Designing a nanobody against human SPTBN5

This site on human spectrin beta chain, non-erythrocytic 5 (SPTBN5) mixes hydrophobic side chains with serines, charged groups and exposed strand backbone. A binder has to cover the greasy parts while replacing the hydrogen bonds that polar groups lose when water is displaced. All structures and binding effects here are computed predictions, and experiments might show otherwise.

Target sequence: TPTMEGSLEFKQHLLPGGRQPSSSSWDSCRGNLQGSSLSLFLDERMAAEKVASIALLDLTGARCERLRGRHGRKHTFSLRLTSGAEILFAAPSEEQAESWWRALGSTAA

Starting nanobody: DVQLVESGGGLVQPGGSLRLSCAASGRTFSSYAVGWFRQAPGKEREFIGAILWSGGSTYYAVSEKGRFTISRDNSKNTLYLQMNSLRPEDTAVYYCAAKSGFTFELPTEYDYWGQGTLVTVSS

Computed backbone of the complex, before any changes:
């Protein structure tokens, strides 16, 4: 089913059009997947209170790929949006990364 | 809802410095990032830099080459743009904007905008 949530780290890898950002770093968030939308919140409190999210990503047409511990993290996957932007995510465990990858892949198709 | 008000613009001589402020109200701390843009007459809005709200990490356009610094004062819900070594080419209306998405450099990714503050660099 499309509902999933949990802690993630994220990093902007590519900007729209596939361009490299001048700098980027890993940051923390709480992710919430519902339907074809992925919401990122600053922390668990904001997610629980449903205050304004960091991001609201429409997954229609997006691609999600598993990565093998690249960019300084072990349990990673990437999300490539139709704009050409690419965001990297890291989960706390390989099991959670696999779960996110499966859920995002089935939603993005 | 997020409301943003820029201030601190004015006339400054070449080589001078100016600090712009962006006063935020509403739910700005739940926003992912706040960015600074500028727009010279007849030109597209140009990204200057952004600051991530949660970690305070900053991200600058490559063209700025260290002359501009973005900072935040959490106690006042205020962000600043410190501009040094100003040149006539820096003359523009400067905007702050807030976003909830990932991409920093595109104005279309910013949900909330201030009305702008004019900076004129001239002798």
């Amino acid at each position: 089913t499309p509902t999933m949530e949990g802690s993630l780290e994220f990093k902007q890898h590519l900007l729209p059009g596939g361009r490299q950002p001048s700098s980027s770093s890993w940051d923390s968030c709480r992710g919430n997947l519902q339907g074809s939308s992925l919401s990122l919140f600053l922390d668990e409190r904001m997610a629980a209170e449903k205050v304004a999210s960091i991001a609201l990503l429409d997954l229609t047409g997006a691609r999600c790929e598993r990565l093998r511990g690249r960019h300084g993290r072990k349990h990673t996957f990437s999300l490539r949006l139709t704009s050409g932007a690419e965001i990297l995510f890291a989960a706390p465990s390989e099991e959670q990364a696999e779960s996110w990858w499966r859920a995002l892949g089935s939603t993005a198709a | 809802d997020v409301q943003l008000v820029e201030s601190g613009g004015g006339l400054v001589q070449p080589g001078g410095s100016l600090r712009l402020s962006c006063a935020a109200s509403g739910r700005t701390f739940s926003s992912y990032a706040v960015g600074w843009f500028r727009q010279a007459p007849g030109k597209e809005r140009e990204f200057i830099g952004a600051i991530l709200w949660s970690g305070g990490s900053t991200y600058y356009a490559v063209s700025e080459k260290g002359r501009f610094t973005i900072s935040r004062d959490n106690s006042k819900n205020t962000l600043y743009l410190q501009m040094n070594s100003l040149r006539p080419e820096d003359t523009a209306v400067y905007y702050c904007a807030a976003k909830s998405g990932f991409t920093f450099e595109l104005p279309t990714e910013y949900d909330y905008w201030g009305q702008g503050t004019l900076v004129t660099v001239s002798s």

Numbering runs sequentially along each chain, without an antibody scheme, and residues belong to the binder unless marked as the target's. The starting design, which has no reliably modelled binding pose, is the first running best.

Trial 1, L52→M in the CDR2 loop, is predicted to make no difference. Methionine is more flexible than leucine and similarly hydrophobic, but the binder remains unplaced, and the change is dropped.

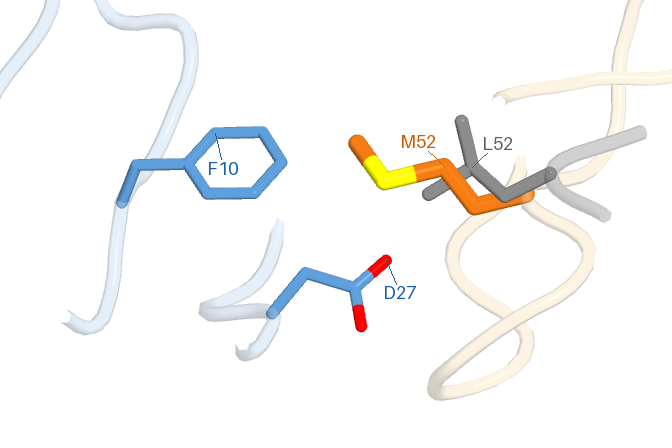
L52→M, with the old side chain gray, the new one orange, and target F10 and D27 blue. In every panel, a dashed line is a polar contact in that particular model; some don't hold up in repeat predictions, and the text doesn't count them.

Trial 2, T103→V in CDR3, leaves the prediction equally poor. Replacing a hydroxyl with a methyl yields no dependable pose to interpret, so the starting design stays.

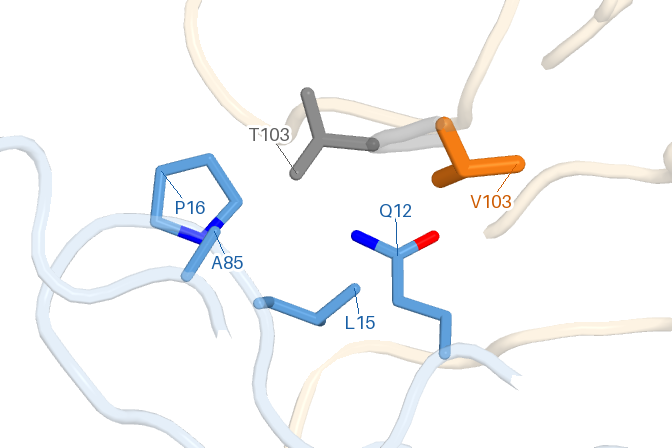
T103→V with target Q12, L15, P16 and A85.

Trial 3 makes S54→R in CDR2, and the design is predicted to bind far more tightly. A defined pose appears, with arginine lying against target S28 and L42 and hydrogen bonding to the latter's backbone. Its length probably reaches surface that serine cannot. This becomes the running best.

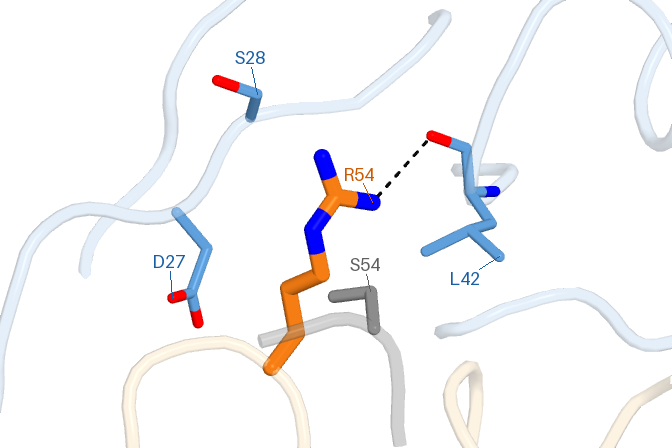
S54→R with target D27, S28 and L42.

Trial 4, L52→M + R54→Y, is predicted to be severely damaging. The pose becomes uncertain, leaving no clear replacement for the arginine's contacts or for leucine's packing against target F10. A rigid, neutral ring may substitute poorly for arginine, though the two changes are not separated. Neither is kept.

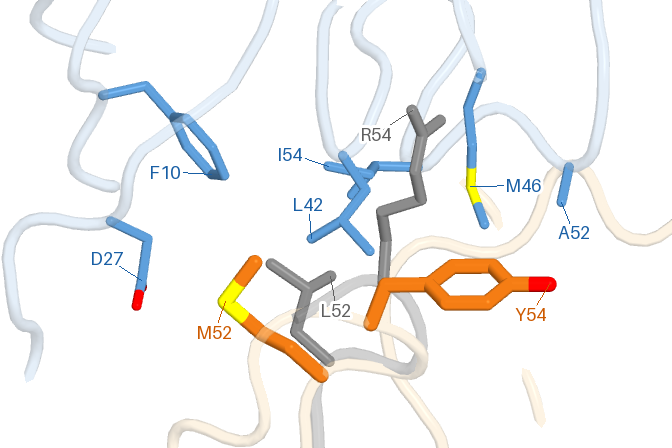
R54→Y + L52→M, with the old binder laid onto the new pose, and target F10, D27, L42 and I54.

Trial 5, L52→M + F104→W, gives a design predicted to bind more weakly, with some doubt. Methionine only grazes target F10 and I54, while the larger CDR3 ring shifts from target L15 to P16. R54 gains a salt bridge to target D27, but S100 and F102 lose contacts with target I54, which may outweigh that gain. The running best stands.

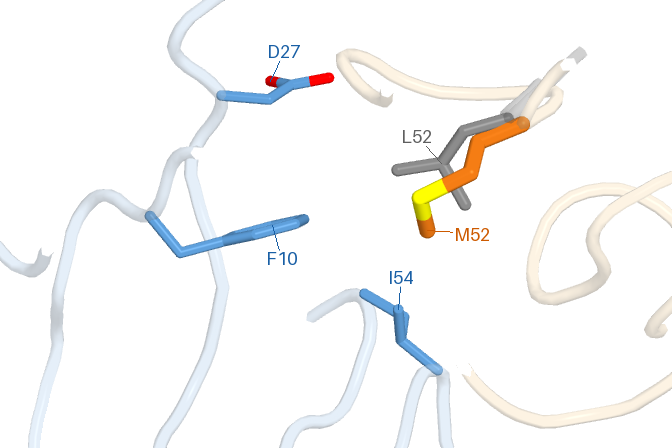
L52→M with target F10, D27 and I54.

Trial 6, T28→I + G55→S + S100→M + F102→N, is predicted to be very damaging. Previously, T28 touched target M46 and A52, G55 hydrogen bonded to target S25 and D27, and S100 to target S53 and I54. F102 nestled among target F10, L40, I54, A55, L57 and I87. Now no credible pose remains. Putting a small polar amide into that hydrophobic cluster is a plausible cause, although any of the changes could contribute. All are discarded.

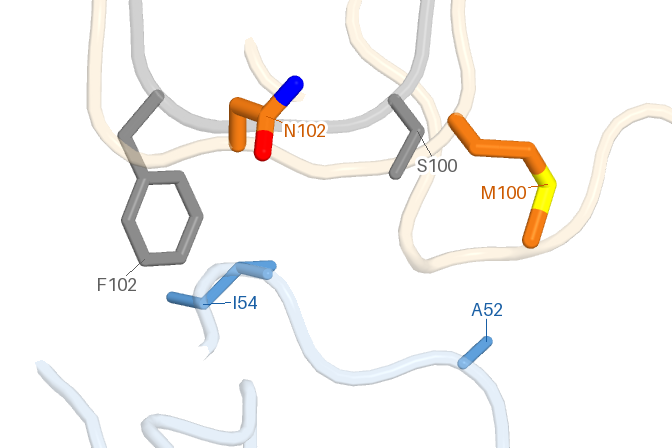
F102→N + S100→M, with the old binder laid onto the new pose, and target A52 and I54.

Trial 7 combines T28→M + G55→L + G56→Q + G101→F, and predicted binding is far weaker. The binder again has no settled position, and the set is rejected. G55 and G101 had bonded through their backbones, the latter to target I54, while G56 skimmed target S23. Glycine allows close approach and unusual backbone angles, which bulky replacements may prevent.

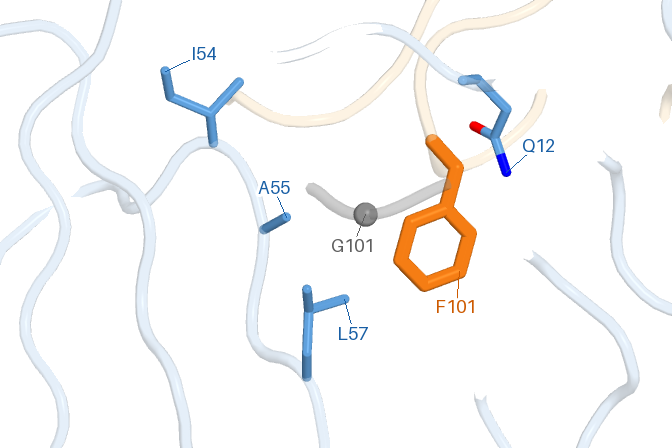
G101→F with target Q12, I54, A55 and L57.

Trial 8, R27→F + V34→M + A50→G + L52→S + F104→W, is predicted to be advantageous. Position 27 in CDR1 gives up a salt bridge to target E49, and positions 34 and 50 make no lasting contact before or after. Position 104 trades packing against target L15 for a hydrogen bond to target Q12, which phenylalanine's ring cannot donate. Position 52 releases target F10 while W53 settles against target F10 and I54, suggesting that serine makes room for its neighbour. R54 also pairs with target D27. No single change can be credited, and all five carry forward.

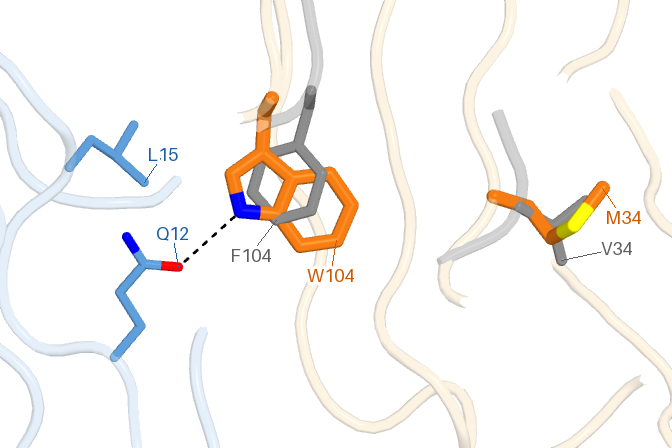
F104→W + V34→M with target Q12 and L15.

Trial 9, S57→T + S100→T + T103→S, is predicted to tighten binding. T57 in CDR2 keeps a hydrogen bond to target S24 and now rests against target P21, perhaps helped by its added methyl. Position 100 still meets target I54, while the smaller S103 only brushes target P16. Nearby, Y59 gains a hydrogen bond, although it, T58 and Y60 each lose a contact. The three changes enter the running best together.

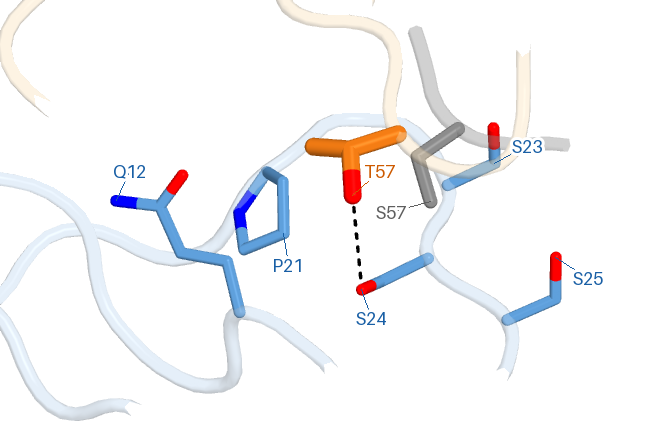
S57→T with target P21, S23, S24 and S25.

Trial 10, S103→N, is predicted to be strongly damaging. The pose is no longer reliable, which serine's faint contact with target P16 does not explain. Since both serine and threonine permit a pose, asparagine may disturb the loop's shape. Serine stays.

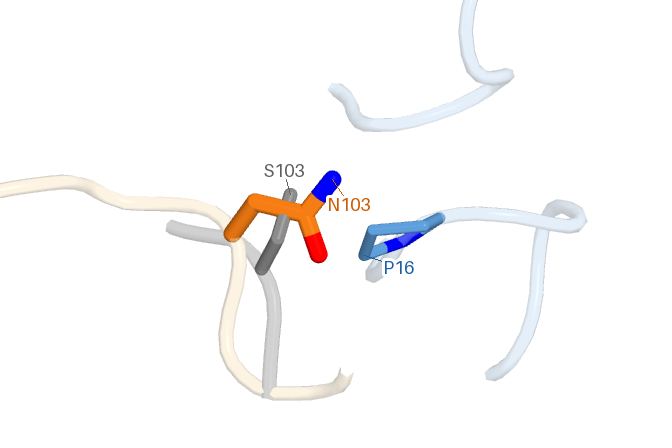
S103→N with target P16.

Trial 11 introduces T28→I + E109→D, and the design is predicted to bind more tightly. In CDR1, threonine had only glancing contact with target M46 and A52, whereas isoleucine packs against the helical M46, a natural hydrophobic partner. Position 109 in CDR3 has no stable contact either way, so I28 is the likelier, though unproven, contributor. Both are kept.

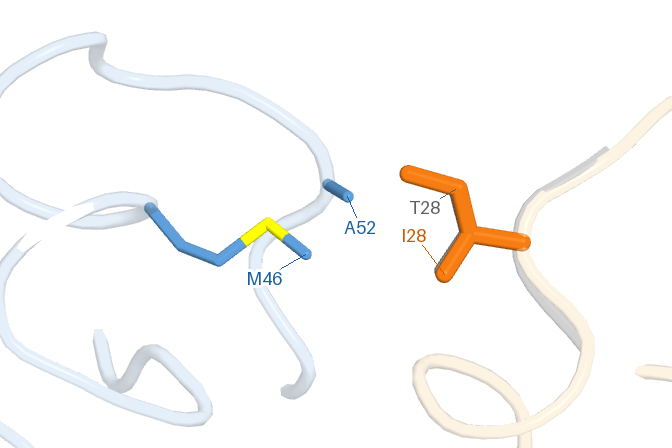
T28→I with target M46 and A52.

Trial 12, S30→R + T108→S, is predicted to be tolerated, with no clear gain. Arginine leans on target L42, which serine scarcely reached, but neighbouring S31 loses its packing and hydrogen bond with target A52. These effects may cancel. Position 108 in CDR3 stays off the interface, and neither change is adopted.

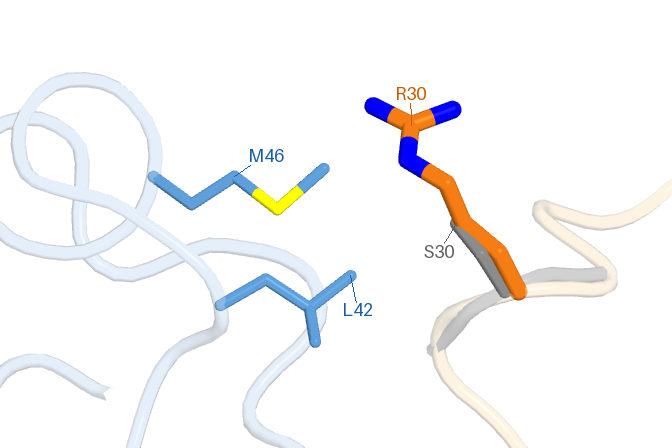
S30→R with target L42 and M46.

Trial 13, E64→V + T108→S, is predicted to be about neutral. Neither framework position 64 nor position 108 engages the target steadily. Elsewhere, W104 gains packing with target L15 while I28 loses target M46, possibly an even trade. The running best is unchanged.

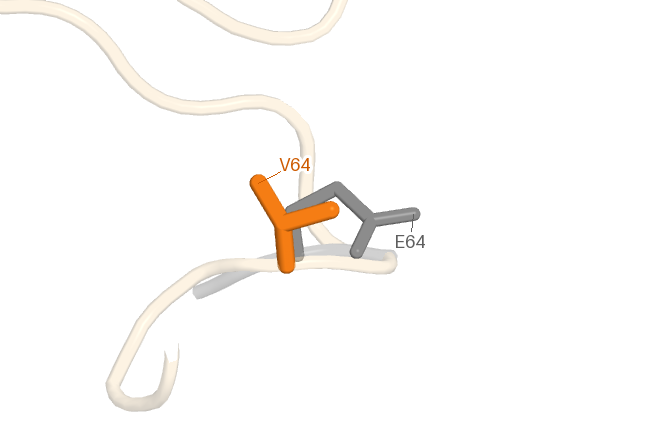
E64→V, with no target residue close enough to draw.

Trial 14, R54→T + T58→S + W104→N, yields a design predicted to bind much more weakly. T54 hydrogen bonds to target D27 but lacks arginine's salt bridge and its bond to the target S28 backbone. N104 loses the bond to target Q12, whereas S58 preserves threonine's bonds to target S22 and S23. Positions 54 and 104 are therefore the likelier causes, and the set is dropped.

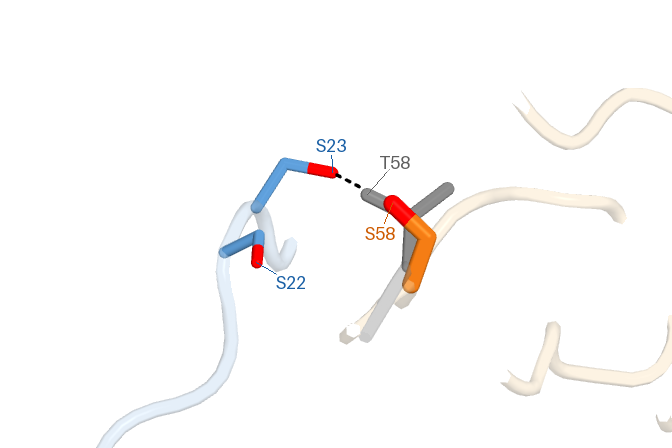
T58→S with target S22 and S23.

The overall best is the design from trial 11, which has a confidently modelled interface and is predicted to bind far more tightly than the start.

Its sequence: DVQLVESGGGLVQPGGSLRLSCAASGFIFSSYAMGWFRQAPGKEREFIGGISWRGGTTYYAVSEKGRFTISRDNSKNTLYLQMNSLRPEDTAVYYCAAKTGFSWELPTDYDYWGQGTLVTVSS

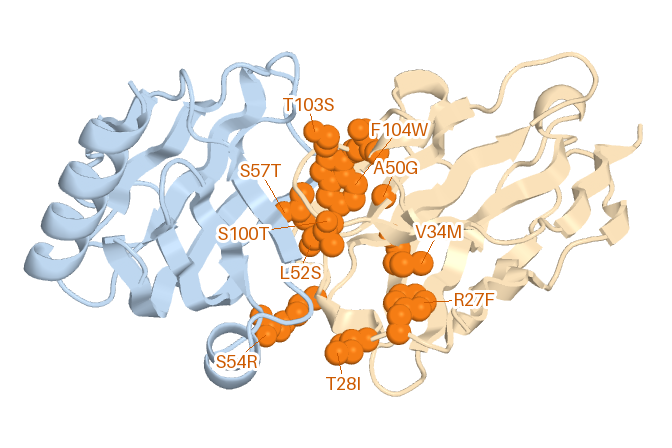
The final complex, with the target pale blue, the binder pale orange, and side chains that differ from the start as orange spheres.

Against this target, the predictions favor a long, positive side chain at position 54, where arginine pairs with target D27 and is the only gain traced to a single change. They also favor hydrophobic cover: F102 in the cluster around target F10, L40, L57 and I87, W53 on target F10 and I54, and probably I28 on target M46. Polar contacts complete the interface. G56, T58 and Y60 bond through their backbones along target S22 to S25, S31 bonds to target A52, G101 to target I54 and W104 to target Q12, while E105 pairs with target R19. Small hydroxyl side chains suit positions 52, 57, 100 and 103.

The predictions argue against asparagine at 103. Less certainly, because these changes came in groups, they also disfavor removing the charge at 54, placing small polar residues at 102 or 104, and adding bulk at glycines 55, 56 and 101.